The starting design is an 80-residue helical minibinder that lies across the tyrosine recombinase XerC. All structures and binding effects described here come from computation, not from experiment.

Target sequence: MEDYVDSYYSYLAVIKGLSKNTLESYIRDCKKFILYLKKDNIFELSKIKHSHILDFLTVLKYKKSKPSTIARYIVSIKQFFKYLLIEKIITEDPTINIRTPKLNVSLPDILSLQEIVELLESPDDSTNIGQRDSTMLEVLYGTGIRVSELINLELNGLNFDLGYIMVMGKGSKERIVPLGSIALRKVKSYIEYGRNALLKDKSSNYLFLNRNGKRMTRQGFWKNLRQYVIKSGINKTVTPHTIRHTFATHLLERGADLRTIQILLGHSDISSTQIYTHIDIKRLKDIHAKHHPRA

Starting binder: MDVDEILRNLLELIKEKNPDADLDFELLKMGYIEVADSSDDGFLDYKELGEILKEFGVNITVQELQELFEEAIEKVIASQ

Folding the sequences together gives this model.
């Protein structure tokens, strides 16, 4: 196997014309992979299967390698097998379906209570668009839901009497999230005034509408958020994930337990077939009201 | 640092093929974070990221997006 690494180096240097740093990185990663295969009693390139590559990546994860390091190995290994396939040393590429791990982004700053209030009040709520945006921000901070969930909220998922929203998450998993009194009042006012004005003569089940009376888009919301952050004078990078992290942190600081926060965020791995009871809804609402700054 | 550099390289590669796309680094990073946050299995969902990018005028298949992301990683490797 090592003689193919030398041939691969020559291929990268002469045919691909790669820099010395790139060459050294690819060769270093390939040598570590080959050393692992030898320790696992694999001595022939033709016998390397998809599972052997996954096992190597699992060893890297067990050793606490960063996701970015694992992604680098995946890229280096894929490039090596591409070379072996071109040279007809192998007939089948075992790397085809290997997926990239999600990479860690630096921890987002959280917003102070003063900063989040400035952001929530930055839209001009005398306009239909501003009322919508103020309501969207209040719901986003008040519930910790994702933007994809926010833009897909429907009128029939609102319960004003019990003060919650029904949220459809990834994999068609539903959850109930409490909606505090401030957010509830904003939603009611938006439905009566701003939403009706945006809807015009059209029909829609979606809560938040664009200028054309259709479902609000991620693009539209993200661009507006960037403008509101500037208007608020916040000197931090603010994304929807910043707001969601701020929600979780503010609840934690006020004494909510971690499991309750995970349920509200939709991170619980407890069965999706759980039936929500009146008692479960009231418990979640009471915990939210006790611990959320704007409940 | 490493992720931001990867995303800057990815933005450049996307813009080469989609010069009229209404996309900048901040928007791309927002999209990446949302997809990563919704992942339960620890892997990046290229289909979800591709759908987000289409909202910004990027016409890209899942396979093309994965290849560009891997190329963006290669460029970071080359700079170390």
């Amino acid at each position: 196997m090592e003689d193919y690494v030398d041939s691969y180096y020559s291929y990268l240097a002469v045919i691909k014309g790669l820099s010395k740093n790139t060459l050294e990185s690819y060769i270093r990663d390939c040598k570590k992979f080959i050393l692992y295969l030898k320790k696992d009693n694999i001595f022939e390139l033709s016998k390397i299967k998809h599972s052997h590559i996954l096992d190597f990546l699992t060893v890297l994860k067990y050793k606490k390698s960063k996701p970015s390091t694992i992604a680098r190995y995946i890229v280096s290994i894929k490039q090596f097998f591409k070379y072996l396939l071109i040279e007809k040393i192998i007939t089948e590429d075992p790397t085809i379906n290997i997926r990239t791990p999600k990479l860690n982004v630096s921890l987002p700053d959280i917003l102070s209570l003063q900063e989040i209030v400035e952001l929530l009040e930055s839209p001009d709520d005398s306009t239909n668009i501003g009322q919508r945006d103020s309501t969207m921000l209040e719901v986003l901070y008040g519930t910790g839901i994702r933007v994809s969930e926010l833009i897909n909220l429907e009128l029939n998922g609102l319960n004003f009497d019990l003060g919650y929203i029904m949220v459809m998450g990834k994999g068609s998993k539903e959850r109930i999230v409490p909606l505090g009194s401030i957010a509830l009042r904003k939603v009611k006012s938006y439905i009566e005034y701003g939403r009706n004005a945006l809807l015009k003569d059209k029909s829609s089940n979606y809560l938040f509408l664009n200028r054309n009376g259709k479902r609000m888009t991620r693009q539209g919301f993200w661009k507006n958020l960037r403008q509101y952050v500037i208007k608020s004078g916040i000197n931090k990078t603010v994304t929807p994930h910043t707001i969601r992290h701020t929600f979780a942190t503010h609840l934690l600081e006020r004494g909510a337990d971690l499991r309750t926060i995970q349920i509200l965020l939709g991170h619980s791995d407890i069965s999706s077939t759980q039936i929500y009871t009146h008692i479960d809804i009231k418990r979640l609402k009471d915990i939210h009201a006790k611990h959320h700054p704007r409940a | 640092m490493d992720v931001d550099e990867i995303l800057r390289n990815l933005l450049e590669l996307i813009k080469e093929k989609n010069p009229d796309a209404d996309l900048d680094f901040e928007l791309l990073k927002m999209g990446y974070i949302e997809v990563a946050d919704s992942s339960d299995d620890g892997f990046l969902d290229y289909k979800e990221l591709g759908e987000i990018l289409k909202e910004f005028g990027v016409n890209i298949t899942v396979q093309e997006l994965q290849e560009l992301f891997e190329e963006a990683i290669e460029k970071v490797i080359a700079s170390q």

The binder's second helix sets Leu27 and Met30 against target Trp222, and Ile33 against target Val105 and His241. The acidic loop after it pairs backbone to backbone with target Thr100 and Lys102, while the fourth helix rests on the target around Val75. Each variant is compared with the parent, meaning the best design so far.

The first variant combines Y32W and E74V. Binder Tyr32 hydrogen-bonds to the backbone of target Leu103 and leans on Val105, while binder Glu74 rests against target Val75. The way I read the prediction, the pair is a non-event for binding, and neither edit is kept. Trp32 retains the hydrogen bond but loses the packing, and Val74 only grazes the target. Binder Ala78 gains a backbone hydrogen bond to target Thr22, so small gains and losses may cancel.

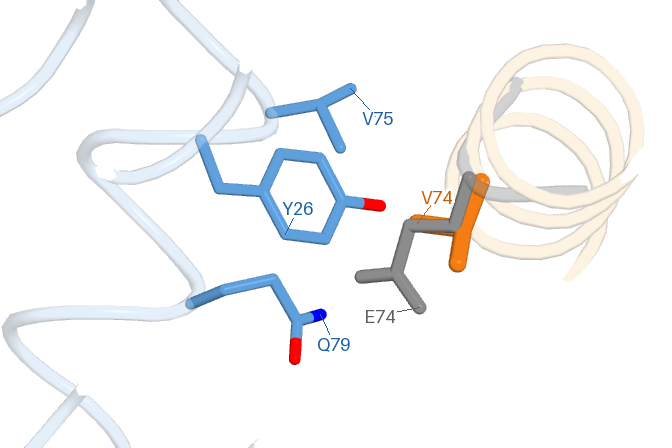
E74V, with the old side chain in gray, the new one in orange, and target Tyr26, Val75 and Gln79 in blue. These views use one predicted model apiece and draw its polar contacts as dashes; the text counts only contacts that most of the models share.

E26P and A36W come together in helix 2. Binder Glu26 forms a salt bridge with target Arg226, and binder Ala36 holds target Lys102 through packing and a backbone hydrogen bond. With these edits, the binder is predicted to end up binding better, and this becomes the parent. Pro26 trades the salt bridge for packing. Trp36 keeps alanine's contacts, reaches target Val105 and Leu107, and hydrogen-bonds to the Leu103 backbone. A large ring covering these nonpolar loop residues is a plausible explanation, but the variant doesn't separate the two edits.

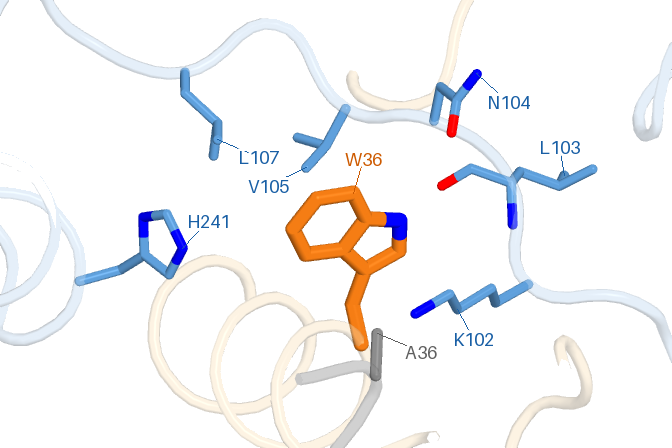
A36W beside target Lys102, Leu103, Asn104, Val105, Leu107 and His241.

E70A changes a helix 4 glutamate that lies against target Val75 and Lys78 and pairs with the lysine's charge. Computed binding after E70A is about the same, so the parent stays. Ala70 hardly reaches either residue, while binder Tyr46 and Gln66 pick up contacts with target Arg99 and Asn97, respectively. The salt bridge seems dispensable, as surface ion pairs competing with water often are.

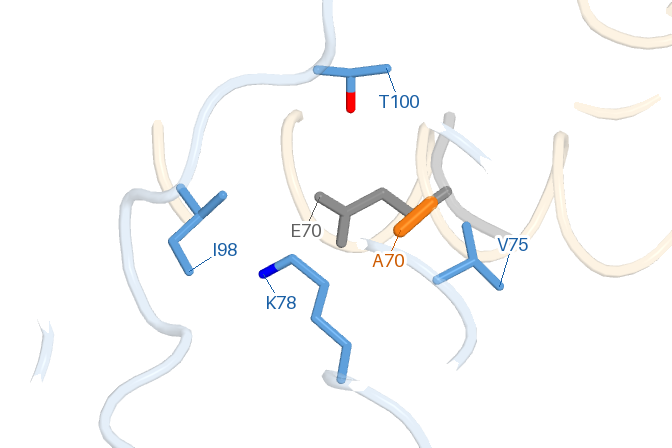
E70A with target Val75, Lys78, Ile98 and Thr100.

In helix 3, E55Y replaces a glutamate that rests on target Arg218 and forms a salt bridge with it. By the model's reckoning, the E55Y variant is about as good a binder as the parent, and it isn't carried forward. Tyr55 lies against target Gln219 instead. Binder Glu48 takes up a salt bridge to Arg218, which may help compensate.

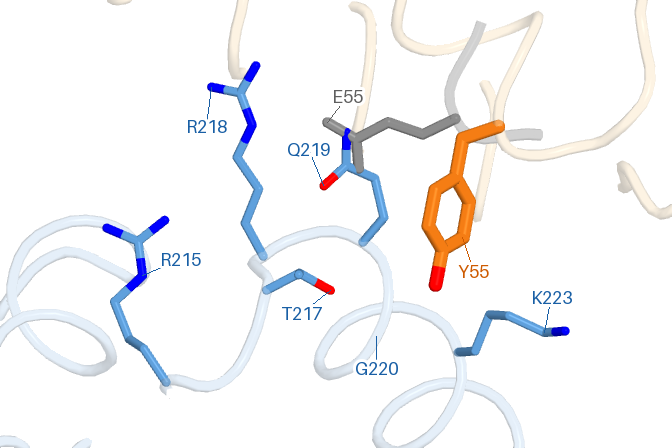
E55Y near target residues including Arg218, Gln219 and Lys223.

L27H alters the helix 2 leucine that sits against target Trp222 and Lys223. The prediction says L27H is likely a wash, and the parent is unchanged. His27 touches the same target residues, suggesting that a more polar ring can stand in for leucine here without adding much.

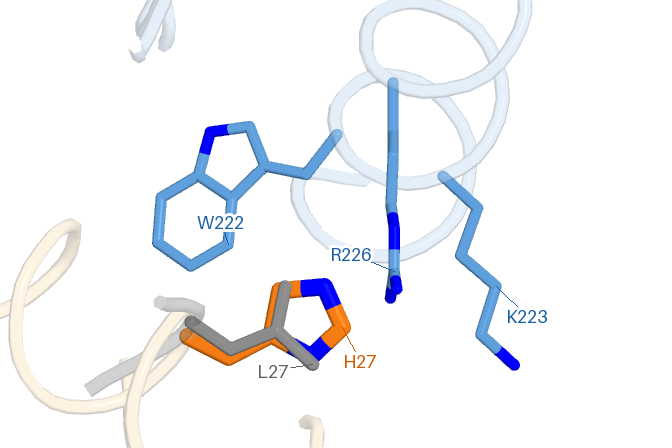
L27H facing target Trp222, Lys223 and Arg226.

D37T, at the end of helix 2, replaces an aspartate that forms salt bridges with target Arg146 and Arg244, and both touches and hydrogen-bonds to His241. As I see it, D37T makes little difference to predicted binding, so Asp37 stays. Thr37 keeps only the packing against His241. The contacts don't explain this tolerance, though the cost of stripping water from a carboxylate may offset what its salt bridges earn.

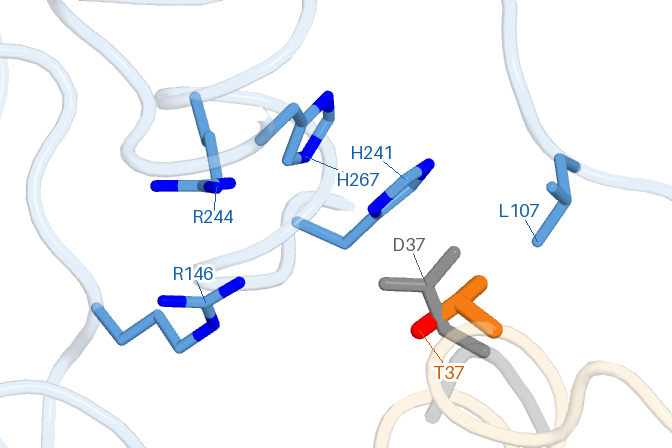
D37T among target Leu107, Arg146, His241, Arg244 and His267.

L68Q changes a helix 4 leucine that has no consistent contact with the target. Here the binder ends up binding better in the model, and L68Q joins the parent. Gln68 makes no lasting contact either, and binder Met30 loses its packing against target Pro240. The interface offers no explanation, although a polar side chain here could affect how the binder's own helices settle.

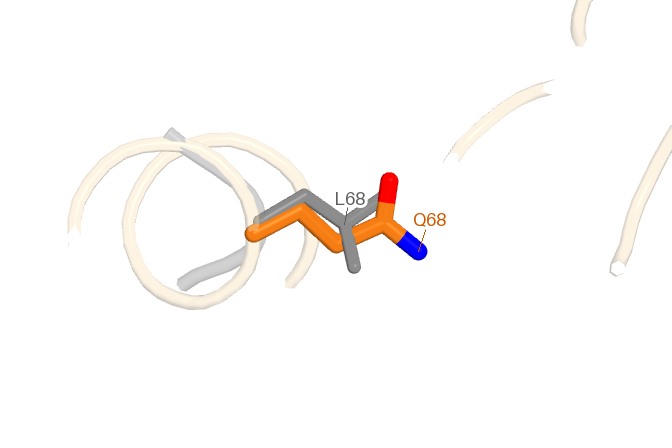
L68Q, with no target residue near enough to be drawn.

L27T returns to binder Leu27, which in this parent leans on target Trp222. Predicted binding after L27T is stronger, and the edit is carried forward. Thr27 still lies against Trp222 and now hydrogen-bonds to both it and target Arg226. Histidine brought no gain in the earlier parent, so polarity alone is probably not enough. The short threonine seems to put a hydroxyl within reach of these partners while preserving the packing.

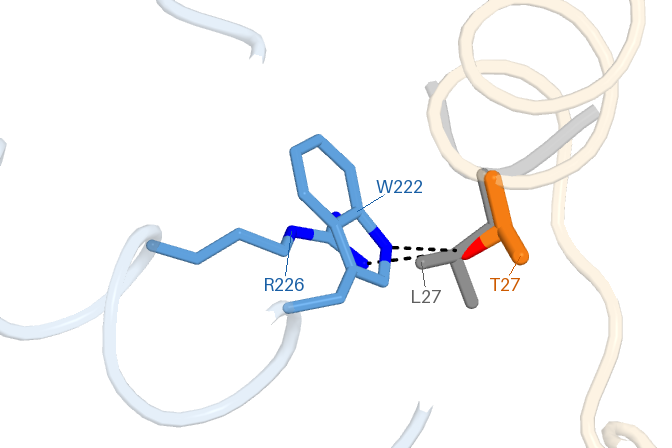
L27T next to target Trp222 and Arg226.

E48W swaps out the helix 3 glutamate that pairs with target Lys170. By the model's reckoning, this variant is a far weaker binder than the parent, and it is dropped. Trp48 merely brushes target Ser148, Lys170 and Arg218. Farther off, binder Asp24 loses its salt bridge to target Arg226, and binder Thr27 its hydrogen bond to target Trp222. A bulky neutral ring probably suits this basic patch poorly and may shift the binder's seating.

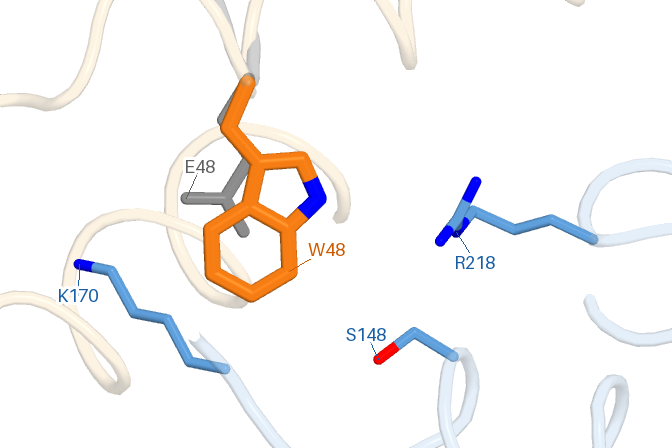
E48W with target Ser148, Lys170 and Arg218.

I6F and A78V edit opposite ends of the binder. Ile6 in helix 1 just grazes target Leu103, and Ala78 in helix 4 hydrogen-bonds through its backbone to target Thr22. The pair is likely a large setback for modelled binding, and neither edit is kept. Phe6 now rests on Leu103 and Val78 keeps the backbone bond, but binder Asp22, Asp24 and Thr27 lose polar links to target Gln219, Arg226 and Trp222, respectively. Added bulk may disturb the overall fit, though neither edit can be blamed alone.

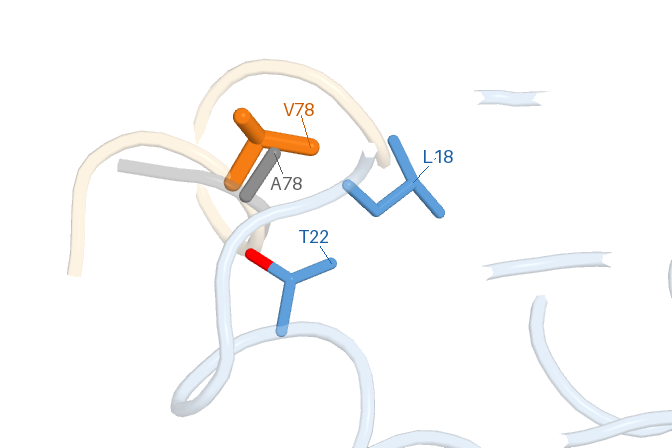
A78V beside target Leu18 and Thr22.

G42D puts a side chain on the binder loop glycine whose backbone pairs with that of target Lys102. As for the outcome, the binder is predicted to bind far worse, so Gly42 stays. Asp42 keeps the backbone bond and adds a salt bridge to target Lys61, yet binder Asp24 and Thr27 lose those same links again. Glycine allows backbone angles that other residues find costly, so loop strain is a possible cause.

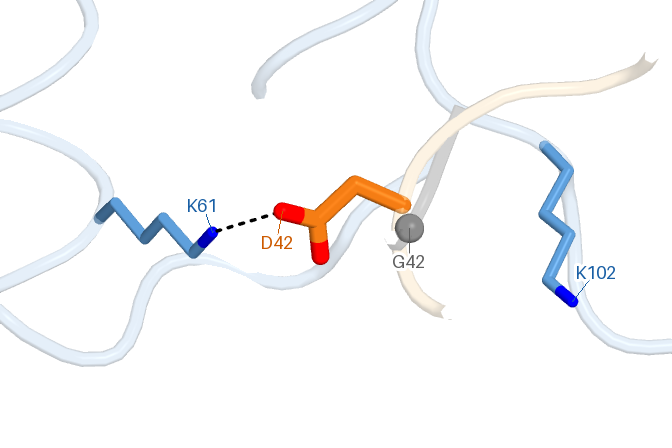
G42D with target Lys61 and Lys102.

W36R replaces the binder tryptophan that covers target Lys102, Val105 and Leu107 and hydrogen-bonds to the Leu103 backbone. Computed binding after W36R is weaker, and the parent keeps Trp36. Arg36 holds on to Lys102 and Val105 but loses Leu107 and the bond to Leu103. A flexible, charged chain apparently cannot cover this loop as the ring does, which supports a role for Trp36 in the earlier paired gain.

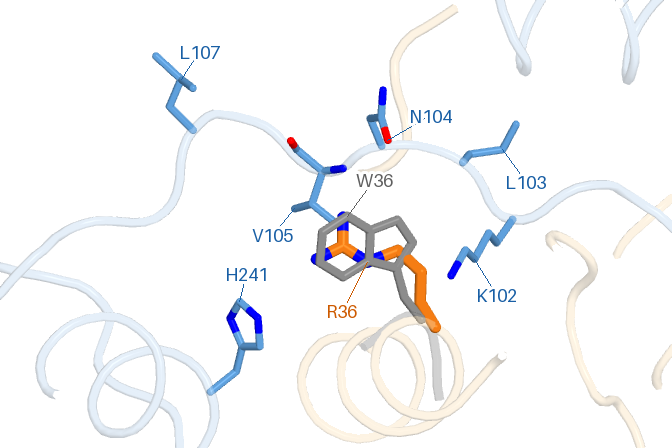
W36R alongside target Lys102, Leu103, Asn104, Val105, Leu107 and His241.

I33H changes the helix 2 isoleucine nestled against target Val105, Leu107 and His241. The model makes the I33H variant a much weaker binder than the parent, so it is set aside. His33 still touches Val105 and His241 but no longer Leu107, and binder Val3 comes off target Val105. A flat, polar ring probably fits this largely nonpolar site less well than a branched hydrocarbon.

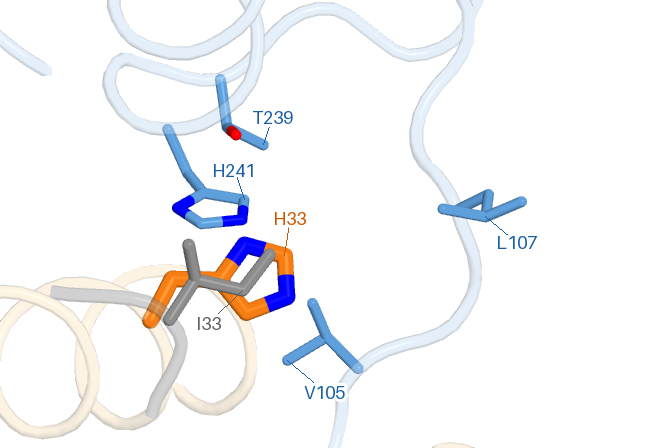
I33H among target Val105, Leu107, Thr239 and His241.

I33K puts lysine in place of that same isoleucine, with its contacts to target Val105, Leu107 and His241. On the prediction, I33K is likely a major setback, and Ile33 stays. Lys33 also keeps Val105 and His241 while losing Leu107. Its hydrocarbon stem can pack, but its charged tip is presumably expensive to shield from water.

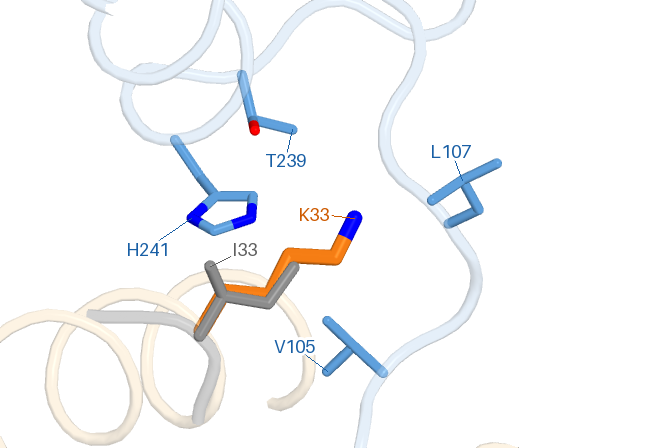
I33K with target Val105, Leu107, Thr239 and His241.

I33R tries arginine where binder Ile33 meets those same target residues. The way I see it, I33R is a large loss for predicted binding, and it is not kept. Arg33 touches target Val105 and His241 and adds hydrogen bonds to His241 and the Ser106 backbone, but both it and binder Trp36 lose contact with target Leu107. Every replacement tried at position 33 gives up Leu107, which suggests that nonpolar fit matters more here than extra hydrogen bonds.

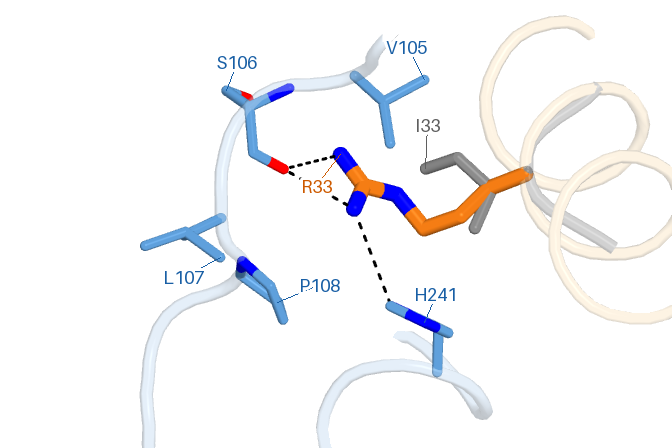
I33R near target Val105, Ser106, Leu107, Pro108 and His241.

The best design overall carries E26P, L27T, A36W and L68Q. It is predicted to bind far better than the starting design, and its interface is modelled with confidence.

Final binder: MDVDEILRNLLELIKEKNPDADLDFPTLKMGYIEVWDSSDDGFLDYKELGEILKEFGVNITVQELQEQFEEAIEKVIASQ

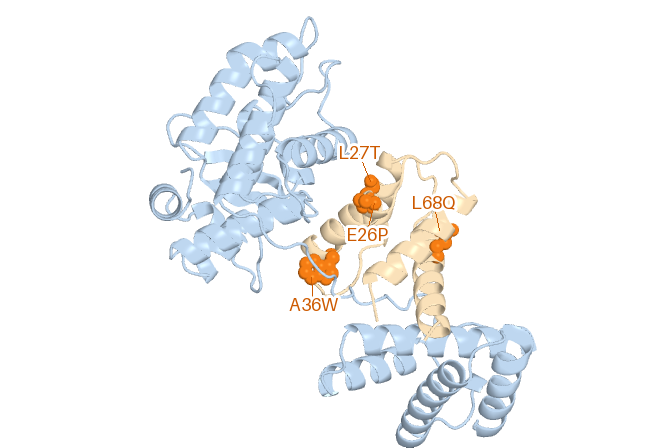
The whole final complex, with the target in pale blue, the binder in pale orange, and side chains that differ from the start as orange spheres.

For this target, the predictions favor nonpolar cover over Val105 and Leu107, supplied by a branched isoleucine at binder position 33 and a broad tryptophan ring at 36. Against target Trp222 and Arg226, they prefer threonine at binder position 27, which can both pack and hydrogen-bond. They also favor keeping glycine at 42, where the backbones pair, and an acid at 48, facing target Lys170. Glutamine at 68 helps for reasons the contacts don't reveal, while proline at 26 is never tested alone.

The binder's salt bridges are not equally valuable, since Asp37, Glu55 and Glu70 each accept the replacement tried with little predicted change. What the predictions warn against is a polar or charged side chain at binder position 33, arginine at 36, aspartate at 42, a bulky ring at 48, and enlarging 6 and 78 together, even when the edit brings a new contact.